Fitting an antibody Fv to a phage tail assembly protein

An acidic surface poses a chemical problem for a binder. Carboxylates are well solvated, and covering them costs energy unless new partners replace the lost water. The site considered here, on a phage tail assembly protein from Alcaligenaceae (possibly a single domain of it), combined a loop rich in aspartate and glutamate with helices displaying small nonpolar side chains. An antibody Fv had to accommodate both surfaces at once.

Target sequence: MSDLDEDLFVSPEVIRRPVKLGDGKEREFHFRRYSGAVYSAHLAAAASRNPDVRETAIPHLVAASLCDEDGEPVLSVASACRLKPVVLAAFYTVVRELNEPRSEAAEKKA

Starting design: VH: QVQLVQSGAEVKKPGSSVKVSCKASGGTFTKLAIHWVRQAPGQGLEWIGRIKPKSGTANYNQKFKGRATITADKSTSTAYMELSSLRSEDTAVYYCARVDKSLEMAFAYWGQGTLVTVSS VL: QIQLTQSPSSLSASVGDRVTITCSASSSSQFLYWYQQKPGKAPKAWIYYVSYLVSGVPSRFSGSGSGTDYTLTISSLQPEDFATYYCQQGDINPRTFGGGTKVEIK

Computed backbone of the complex, before any changes:
């Protein structure tokens, strides 16, 4: 199919992480890395001159990454926009860790 | 390659139940959910629910909660959907479908469909 | 849950015509898919995540949209494109489908 190394493509792995929700509780959630397609949609939203669209930029990434144990989405973009700010920030922190270079452990083969 | 093969057509009376099977081959039965979708004659598509074969956990469209039961048998790589208290409006083709992570969880694989006819 | 309104419900067009099908969501979506279904057959995944073609889908097909408004376009209709097309959202359960658009070729 492709001559390129499979390590260049987004992993289908579902990663379980504890998340501190700001109420003192720590709960387990499932995440997956978002694809280049999702990243492009995020960039388009962030670049929009419509502020209602711009506000969905981070919710896009969170909604695409937060999933059930099988990797199916559990949160719509609209619902992500309605999360408490502390909850959105907590999910986004995990999403960044999984998709940025600092997430070396998550990038290694399983 | 992933293949989903369903049981044959059924004719049922109102008030009875039907149980449709979906045998999966190619790929790993336990890795991804199996979804059930129906299509009444000449109509659109309607999601019934899904099962996670590894855990046996099922989720249902609220419309069918209480009437639909979705199960899986890992030893035979077969999922089942049972619909009880059948009515004429339950006449439809019933499909099983499986998601594909590389397609952002689109329904990439479909069974051939099972026609269930409920006649009074 | 997210409801999808698809239009038109049917259309008739000539070979070579440009065809546009719309799908309107009751709230913002991003996991928006299109399926092609021919009579007597199961649906086939056609477009995923708004605009990405499934492998083997001809390049005359395209998808676009964001937020609540999405389209499927066939740039030059071919006889093999006779089918019903469905949009579907996978952002949240229950997964929901548009009502379908039947494309008939003259």
């Amino acid at each position: 199919m492709s001559d390129l190394d499979e390590d260049l493509f987004v992993s289908p792995e579902v990663i379980r992480r504890p998340v501190k929700l700001g109420d003192g509780k720590e709960r387990e959630f499932h995440f997956r890395r978002y694809s280049g397609a999702v990243y492009s949609a995020h960039l388009a939203a962030a670049a929009s001159r419509n502020p209602d669209v711009r506000e969905t930029a981070i919710p896009h990434l969170v909604a695409a990454s937060l999933c059930d144990e099988d990797g199916e989405p559990v949160l719509s973009v609209a619902s992500a926009c309605r999360l408490k700010p502390v909850v959105l920030a907590a999910f986004y922190t995990v999403v960044r860790e999984l998709n940025e270079p600092r997430s070396e452990a998550a990038e290694k083969k399983a | 390659q992933v293949q989903l093969v369903q049981s044959g057509a059924e004719v049922k009376k109102p008030g009875s139940s039907v149980k449709v099977s979906c045998k999966a081959s190619g790929g790993t039965f336990t890795k991804l959910a199996i979804h059930w979708v129906r299509q009444a004659p000449g109509q659109g598509l309607e999601w019934i629910g899904r099962i996670k074969p590894k855990s046996g956990t099922a989720n249902y469209n609220q419309k069918f909660k209480g009437r639909a039961t979705i199960t899986a048998d890992k030893s035979t790589s077969t999922a089942y959907m049972e619909l009880s208290s059948l009515r004429s409006e339950d006449t439809a083709v019933y499909y099983c479908a499986r998601v594909d992570k590389s397609l952002e969880m689109a329904f990439a694989y479909w069974g051939q469909g099972t026609l269930v006819t409920v006649s009074s | 849950q997210i409801q999808l309104t698809q239009s038109p419900s049917s259309l008739s067009a000539s070979v070579g015509d440009r065809v546009t099908i719309t799908c309107s969501a009751s709230s913002s979506s991003q996991f928006l898919y299109w399926y092609q279904q021919k009579p007597g057959k199961a649906p086939k995944a056609w477009i995923y995540y708004v605009s990405y073609l499934v492998s083997g889908v001809p390049s005359r097909f395209s998808g676009s949209g964001s937020g609540t408004d999405y389209t499927l376009t066939i740039s030059s209709l071919q006889p093999e494109d006779f089918a019903t097309y469905y949009c579907q959202q996978g952002d949240i359960n229950p997964r929901t489908f548009g009502g379908g658009t039947k494309v008939e070729i003259k």

All structures and effects on binding described here were computed rather than measured. Residues are numbered sequentially along each chain, not by an antibody convention, and VH and VL mark the binder's heavy and light chains. Each round made one swap in the current lead, the best design up to that point.

Round 1. The first swap was VH Lys52Ile, in CDR-H2. The lysine had formed a salt bridge with target Asp68 and rested against Glu69 and Asp70 in the same acidic loop. The variant was predicted to bind more tightly and became the current lead. Isoleucine kept the contact with target Asp70, while VH Glu104 lost its salt bridge to target Arg32. These losses do not explain the improvement, although a compact nonpolar side chain may have been cheaper to bury here than a charge.

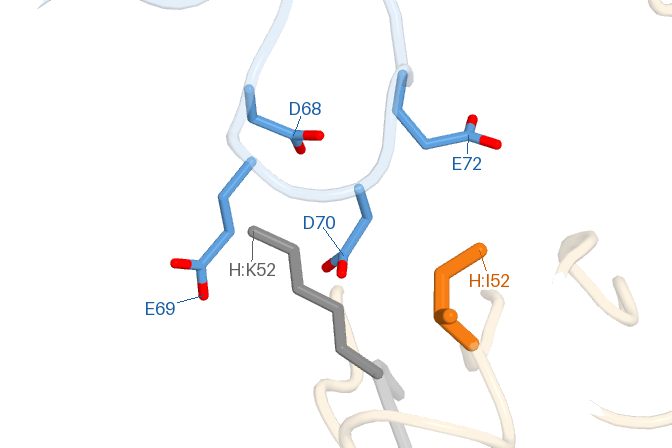
VH Lys52Ile beside target Asp68, Glu69, Asp70 and Glu72, with the old side chain gray, the new one orange and target residues blue. Only one of the repeated predictions is pictured each time, with dashes for its possible hydrogen bonds; the text counts only contacts that most of the models share.

Round 2. VH Ser55His replaced a CDR-H2 serine that hydrogen-bonded to target Asp70. Predicted affinity decreased, and the serine stayed. Histidine only grazed target Glu69 and Asp70, and a new contact between VL Ile92 and target Val74 did not compensate. The short hydroxyl probably met the acidic loop at a distance and angle that the larger ring could not reproduce.

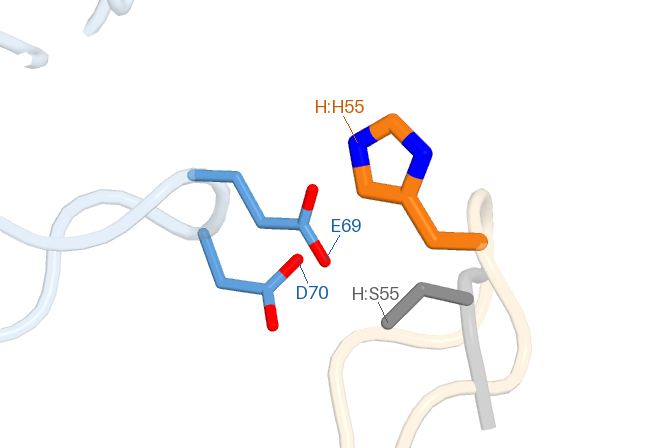
VH Ser55His with target Glu69 and Asp70.

Round 3. In CDR-L3, VL Ile92His changed a side chain that lay against target Ser76. The swap was predicted to destabilize the complex severely and was dropped. No reliable binding arrangement emerged, so the cause remained uncertain. A flat, polar ring may have been a poor substitute for branched aliphatic packing.

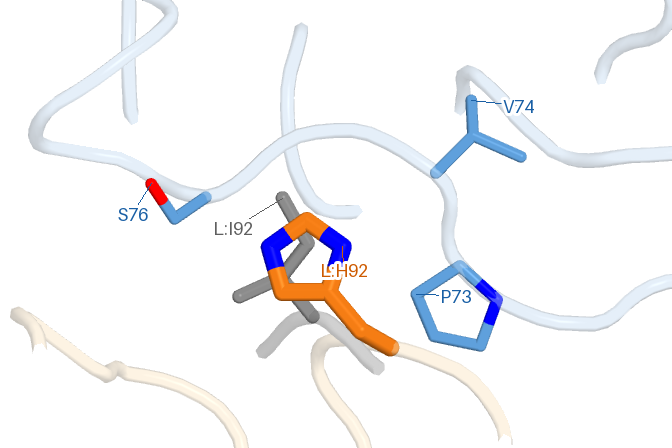
VL Ile92His with target Pro73, Val74 and Ser76.

Round 4. The neighboring aspartate also contacted target Ser76, and VL Asp91Lys reversed its charge. The predicted effect was strongly negative, leaving the lead unchanged. The variant could not be placed on the target with confidence, so its contacts offered no explanation. Positive charge might seem suited to an acidic target, but a long lysine also needs room and a partner within reach.

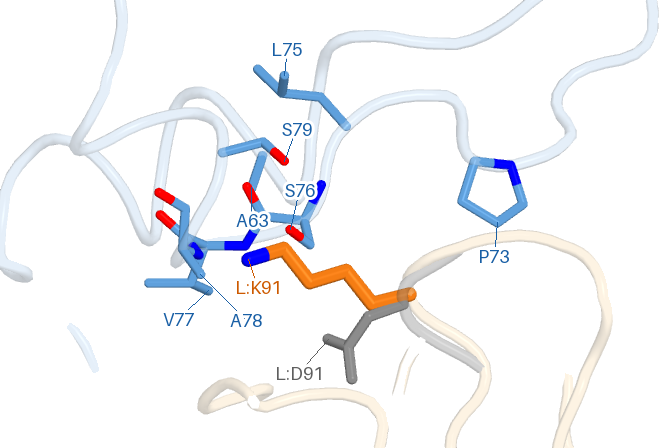
VL Asp91Lys, laid onto the earlier design's pose, with target residues including Pro73, Leu75, Ser76 and Val77.

Round 5. VH Leu32Ser shortened a CDR-H1 residue that had no persistent contact with the target. Predicted affinity increased, and the swap was carried forward alongside VH Ile52. Serine made only glancing contact with target Asp70, too little to account for the result. A small polar group may have been easier to accommodate beside the acidic loop than a leucine with nothing on the target to pack against.

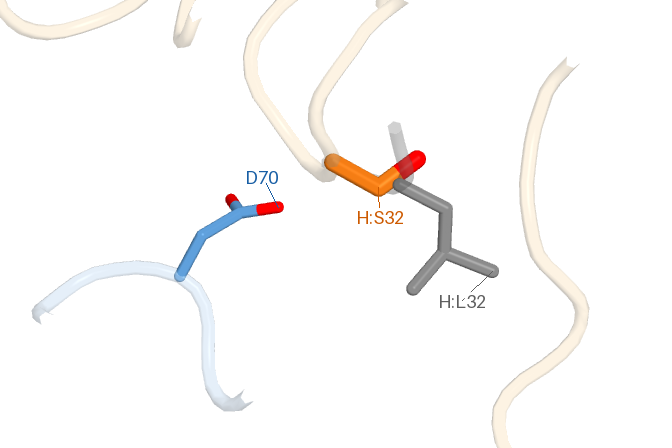
VH Leu32Ser with target Asp70.

Round 6. VL Gln30Trp altered CDR-L1, where glutamine hydrogen-bonded to the backbone of target His60 and packed against target His60 and Val77. This variant was predicted to bind far more weakly and was set aside. Its position on the target was unresolved. The rigid indole was plausibly too bulky for the space, and unable to mimic the hydrogen-bonding geometry of a flexible amide.

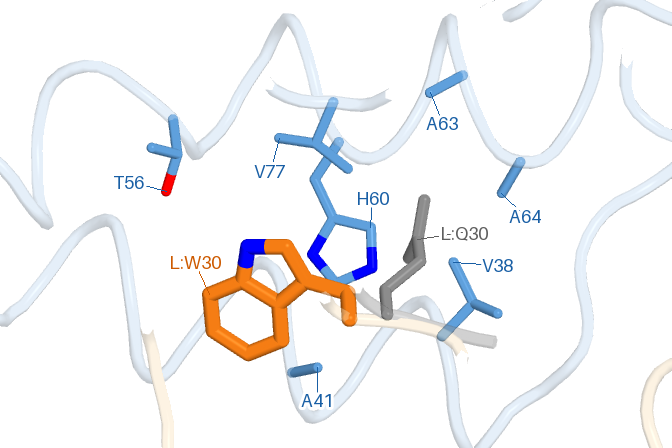
VL Gln30Trp with target residues including His60, Ala63, Ala64 and Val77.

Round 7. VL Gln30Pro exchanged the same glutamine, with its hydrogen bond and packing, for a small cyclic residue. Predicted affinity decreased sharply, so glutamine was retained. Proline still touched target His60 and Val77, but the backbone hydrogen bond was gone, and VL Phe31 lost contact with target Pro73. Proline has no hydrogen-bond donor and may also have reshaped the loop. Together, both swaps suggested that packing alone could not replace the amide.

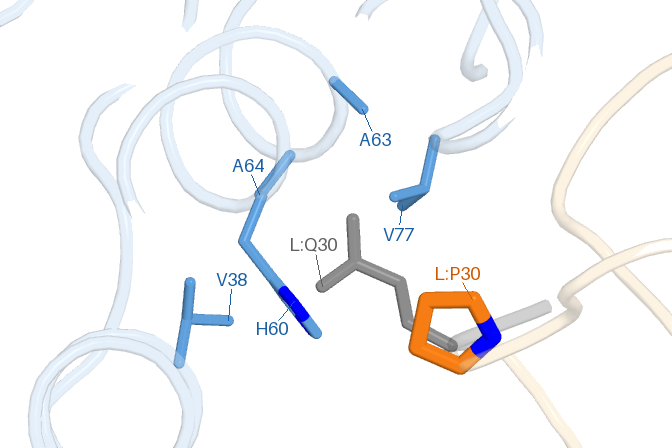
VL Gln30Pro with target residues including His60, Ala64 and Val77.

Round 8. In CDR-L2, VL Tyr52His replaced a tyrosine that leaned on Ala37 in a target helix. The predicted effect was large and negative, and the lead stood. Histidine scarcely reached the alanine. Because alanine offers only a methyl group, the binder must supply most of the reach and surface, which the smaller, more polar ring apparently could not do.

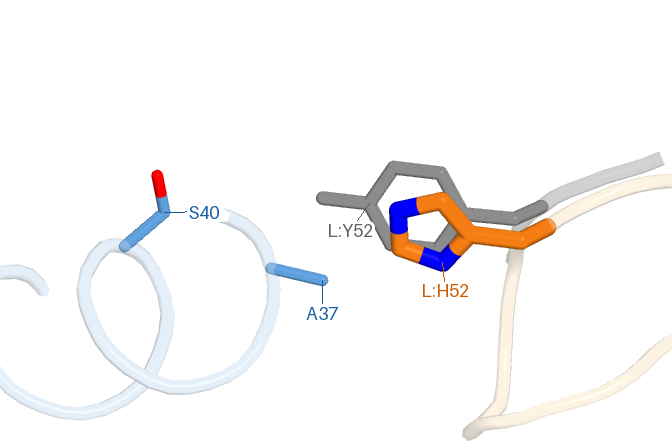
VL Tyr52His with target Ala37 and Ser40.

Round 9. VL Tyr52Thr put a short, branched side chain in place of the same ring over target Ala37. It was predicted to destabilize the complex greatly and was not kept. No dependable model of the bound state was obtained. Both results at this position were nevertheless consistent with a need for tyrosine's length and broad aromatic face.

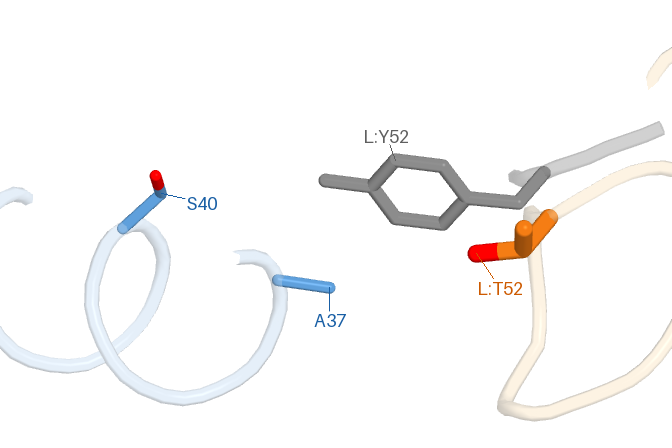
VL Tyr52Thr with target Ala37 and Ser40.

Round 10. VH Thr57Lys introduced a positive charge into CDR-H2, where threonine hydrogen-bonded to target Glu69. Predicted affinity was essentially unchanged, and the lead kept its threonine. Lysine merely brushed the glutamate and formed no salt bridge. General attraction to the acidic loop may have roughly offset the lost hydrogen bond.

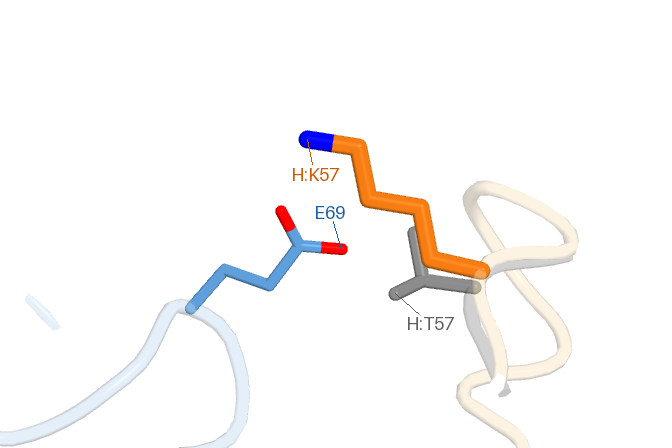
VH Thr57Lys with target Glu69.

Round 11. VH Ser32Tyr enlarged the CDR-H1 serine that lightly touched target Asp70. The variant was predicted to bind much more weakly and was discarded. Tyrosine only skimmed target Pro12, but contacts changed around it. Hydrogen bonds from the VH Ala33 backbone to target Asp70 and from VH His35 to target Glu72 disappeared, as did VH Ile52 packing against target Glu69. VH Ser55 gained a hydrogen bond to target Asp70, while VH Lys101 met target Val10 and came near the like charge of target Arg32. With serine favored over both leucine and tyrosine, bulk here probably disturbed the seating of the acidic loop.

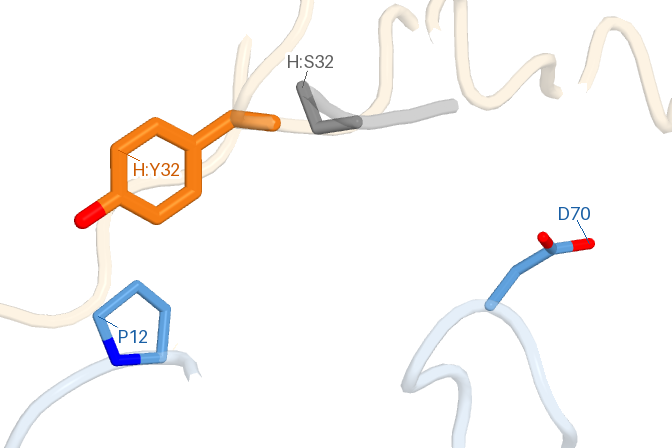
VH Ser32Tyr with target Pro12 and Asp70.

Round 12. In CDR-H3, VH Lys101Ile replaced a lysine lying against target Pro12. Predicted affinity decreased steeply, and lysine remained. Isoleucine still contacted the proline, but the Fv shifted on the target. The local contact therefore did not explain the outcome; lysine's length, flexibility or charge may have helped set the overall orientation.

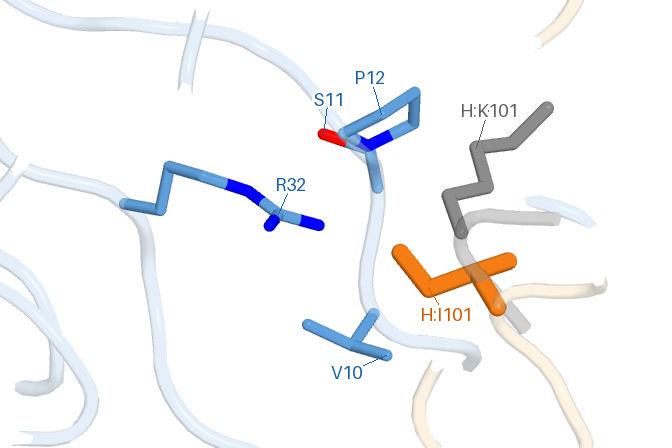
VH Lys101Ile with target Val10, Ser11, Pro12 and Arg32.

Round 13. VH Arg50Asn exchanged a CDR-H2 arginine, salt-bridged to target Asp68 and Glu72, for a short neutral amide. The predicted effect was strongly negative, and the swap was rejected. The modelled complex was too uncertain for contacts to be assigned. Asparagine presumably lacked both the charge and the reach to engage those carboxylates.

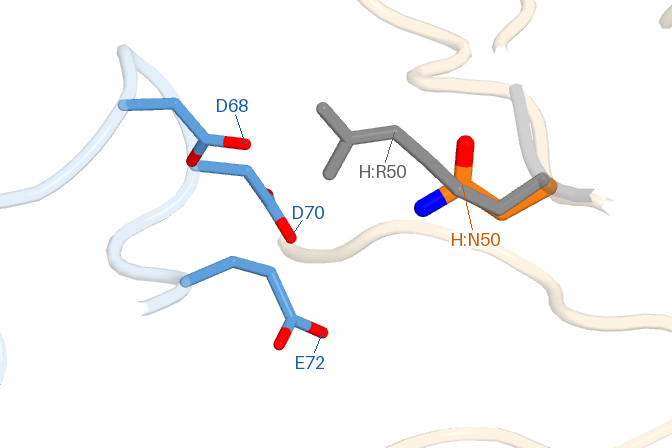
VH Arg50Asn with target Asp68, Asp70 and Glu72.

Round 14. VH Arg50His placed an imidazole where the same arginine paired with target Asp68 and Glu72. The variant was predicted to bind far more weakly, so arginine stayed. Histidine made only marginal contact with either residue. Being shorter and mostly uncharged at neutral pH, it shared asparagine's limitations, supporting the inference that this position needed a long cation.

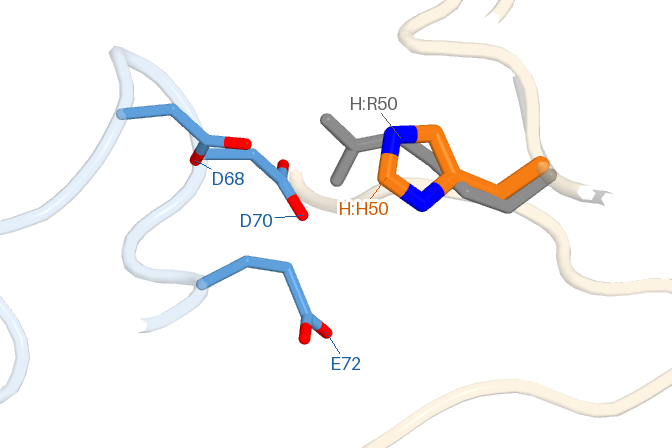
VH Arg50His with target Asp68, Asp70 and Glu72.

Round 15. VL Arg95Gly removed a CDR-L3 side chain that formed a salt bridge with target Glu72. The swap was predicted to destabilize the complex substantially and went no further. No trustworthy pose was found. Loss of the charge pair was a likely cause, although glycine could also have made the loop more flexible.

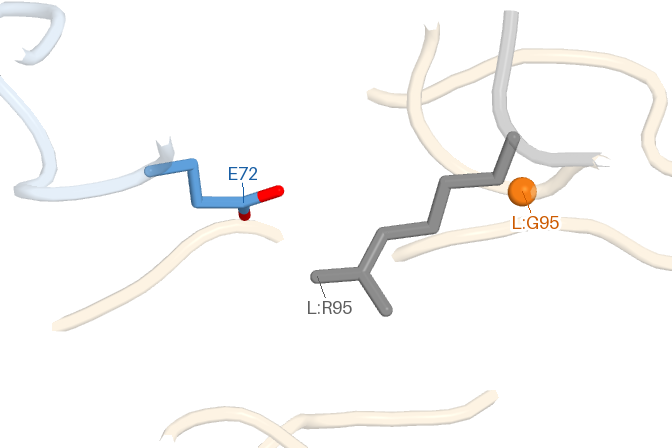
VL Arg95Gly, laid onto the earlier design's pose, with target Glu72.

Round 16. VH Glu104Ser shortened a CDR-H3 glutamate that, in the model of the current lead, formed a salt bridge with target Arg32 and a hydrogen bond with target Ser35. Predicted affinity decreased, and glutamate was kept. Serine had no lasting contact with the target. It was probably too short to reach this polar patch, and it offered no charge to complement the arginine.

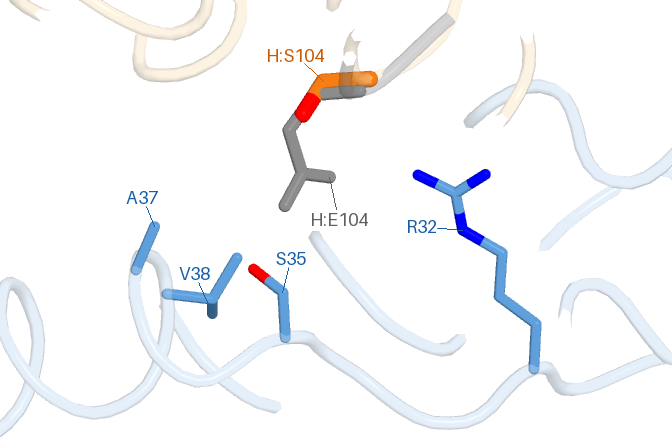
VH Glu104Ser with target Arg32, Ser35, Ala37 and Val38.

Round 17. VL Asn93Leu replaced a CDR-L3 asparagine that did not consistently touch the target. The swap was predicted to stabilize the complex and joined the current lead. Leucine packed against target Glu72. Elsewhere, VH Arg50 gained a salt bridge to target Asp70, VH Lys101 a backbone hydrogen bond to target Arg32, and VL Gln30 a further hydrogen bond to target His60. VH His35 lost its hydrogen bond to target Glu72, and VL Asp91 its contact with target Ser76. Glutamate has nonpolar methylene groups, and covering them may have helped, as may the wider rearrangement.

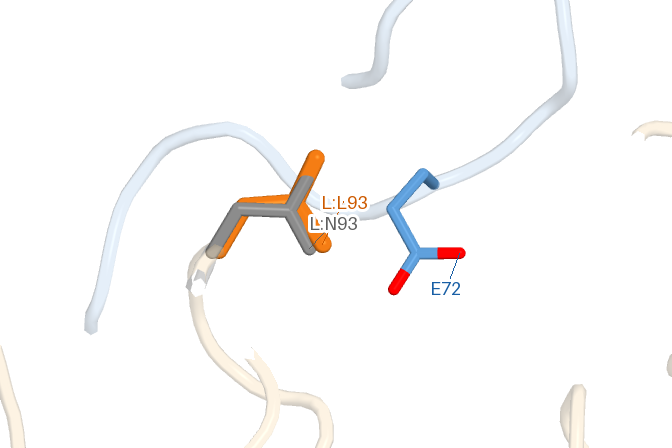
VL Asn93Leu with target Glu72.

Round 18. VL Gly90Glu added a side chain in CDR-L3, where glycine just reached target Glu72 and Pro73. The variant was predicted to bind much more weakly, and glycine stayed. The new glutamate packed against both residues but brought its negative charge close to that of target Glu72. VH Lys101 gained a salt bridge to target Asp70 as VH Arg50 lost its own, and VL Asp91 regained contact with target Ser76. VL Gln30 lost a hydrogen bond to target His60 and its packing against target Ala64. Repulsion between carboxylates probably outweighed the added contact.

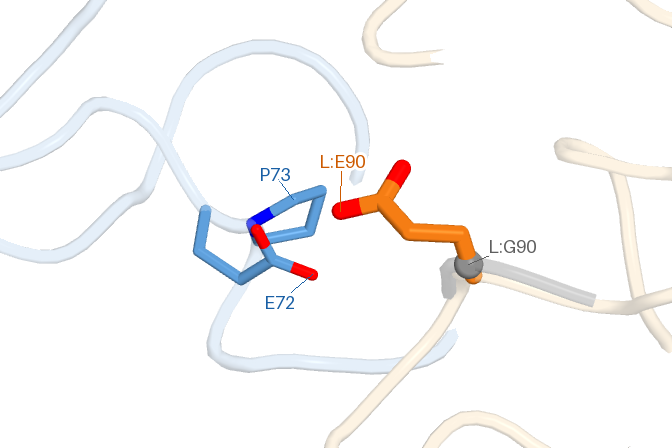
VL Gly90Glu with target Glu72 and Pro73.

The best design overall was the lead from round 17, VH Leu32Ser + VH Lys52Ile + VL Asn93Leu. It was predicted to bind far more tightly than the starting design, and its interface was modelled with confidence.

Final design: VH: QVQLVQSGAEVKKPGSSVKVSCKASGGTFTKSAIHWVRQAPGQGLEWIGRIIPKSGTANYNQKFKGRATITADKSTSTAYMELSSLRSEDTAVYYCARVDKSLEMAFAYWGQGTLVTVSS VL: QIQLTQSPSSLSASVGDRVTITCSASSSSQFLYWYQQKPGKAPKAWIYYVSYLVSGVPSRFSGSGSGTDYTLTISSLQPEDFATYYCQQGDILPRTFGGGTKVEIK

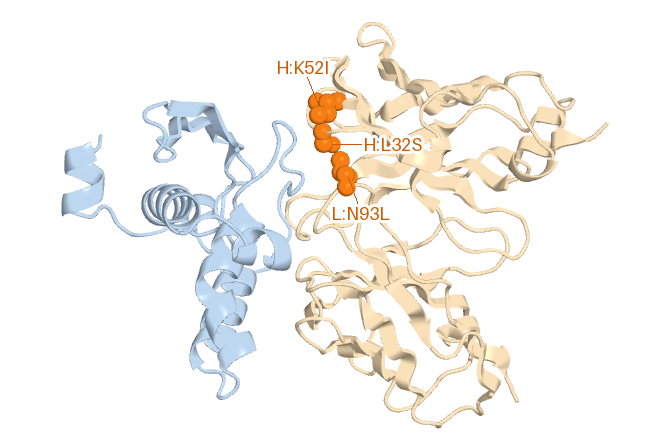
The whole final complex, with the target pale blue, the binder pale orange and side chains that differ from the start shown as orange spheres.

At the target's acidic loop, the predictions favored long cations in specific places: VH Arg50, facing target Asp68 and Asp70 in the final model, and VL Arg95, facing target Glu72. Around these they favored aliphatic packing from VH Ile52 and VL Leu93, with small hydroxyl side chains at VH Ser32 and VH Ser55. Positive charge was no general remedy, since lysine was less favorable than isoleucine at VH 52, made little difference at VH 57 and was strongly disfavored at VL 91.

Beyond that loop, predicted binding was best with the amide of VL Gln30 at target His60, the broad ring of VL Tyr52 over target Ala37, and VL Ile92 against target Val74. CDR-H3 did best with VH Lys101 along target Pro12 and VH Glu104 reaching target Ser35. VL Phe31, VL Tyr49 and VH Met105 supplied further modelled packing but were never varied. The predictions argued against bulk at VH 32, an acid at VL 90 beside target Glu72, and shortening the side chains that reached across the interface to a specific partner.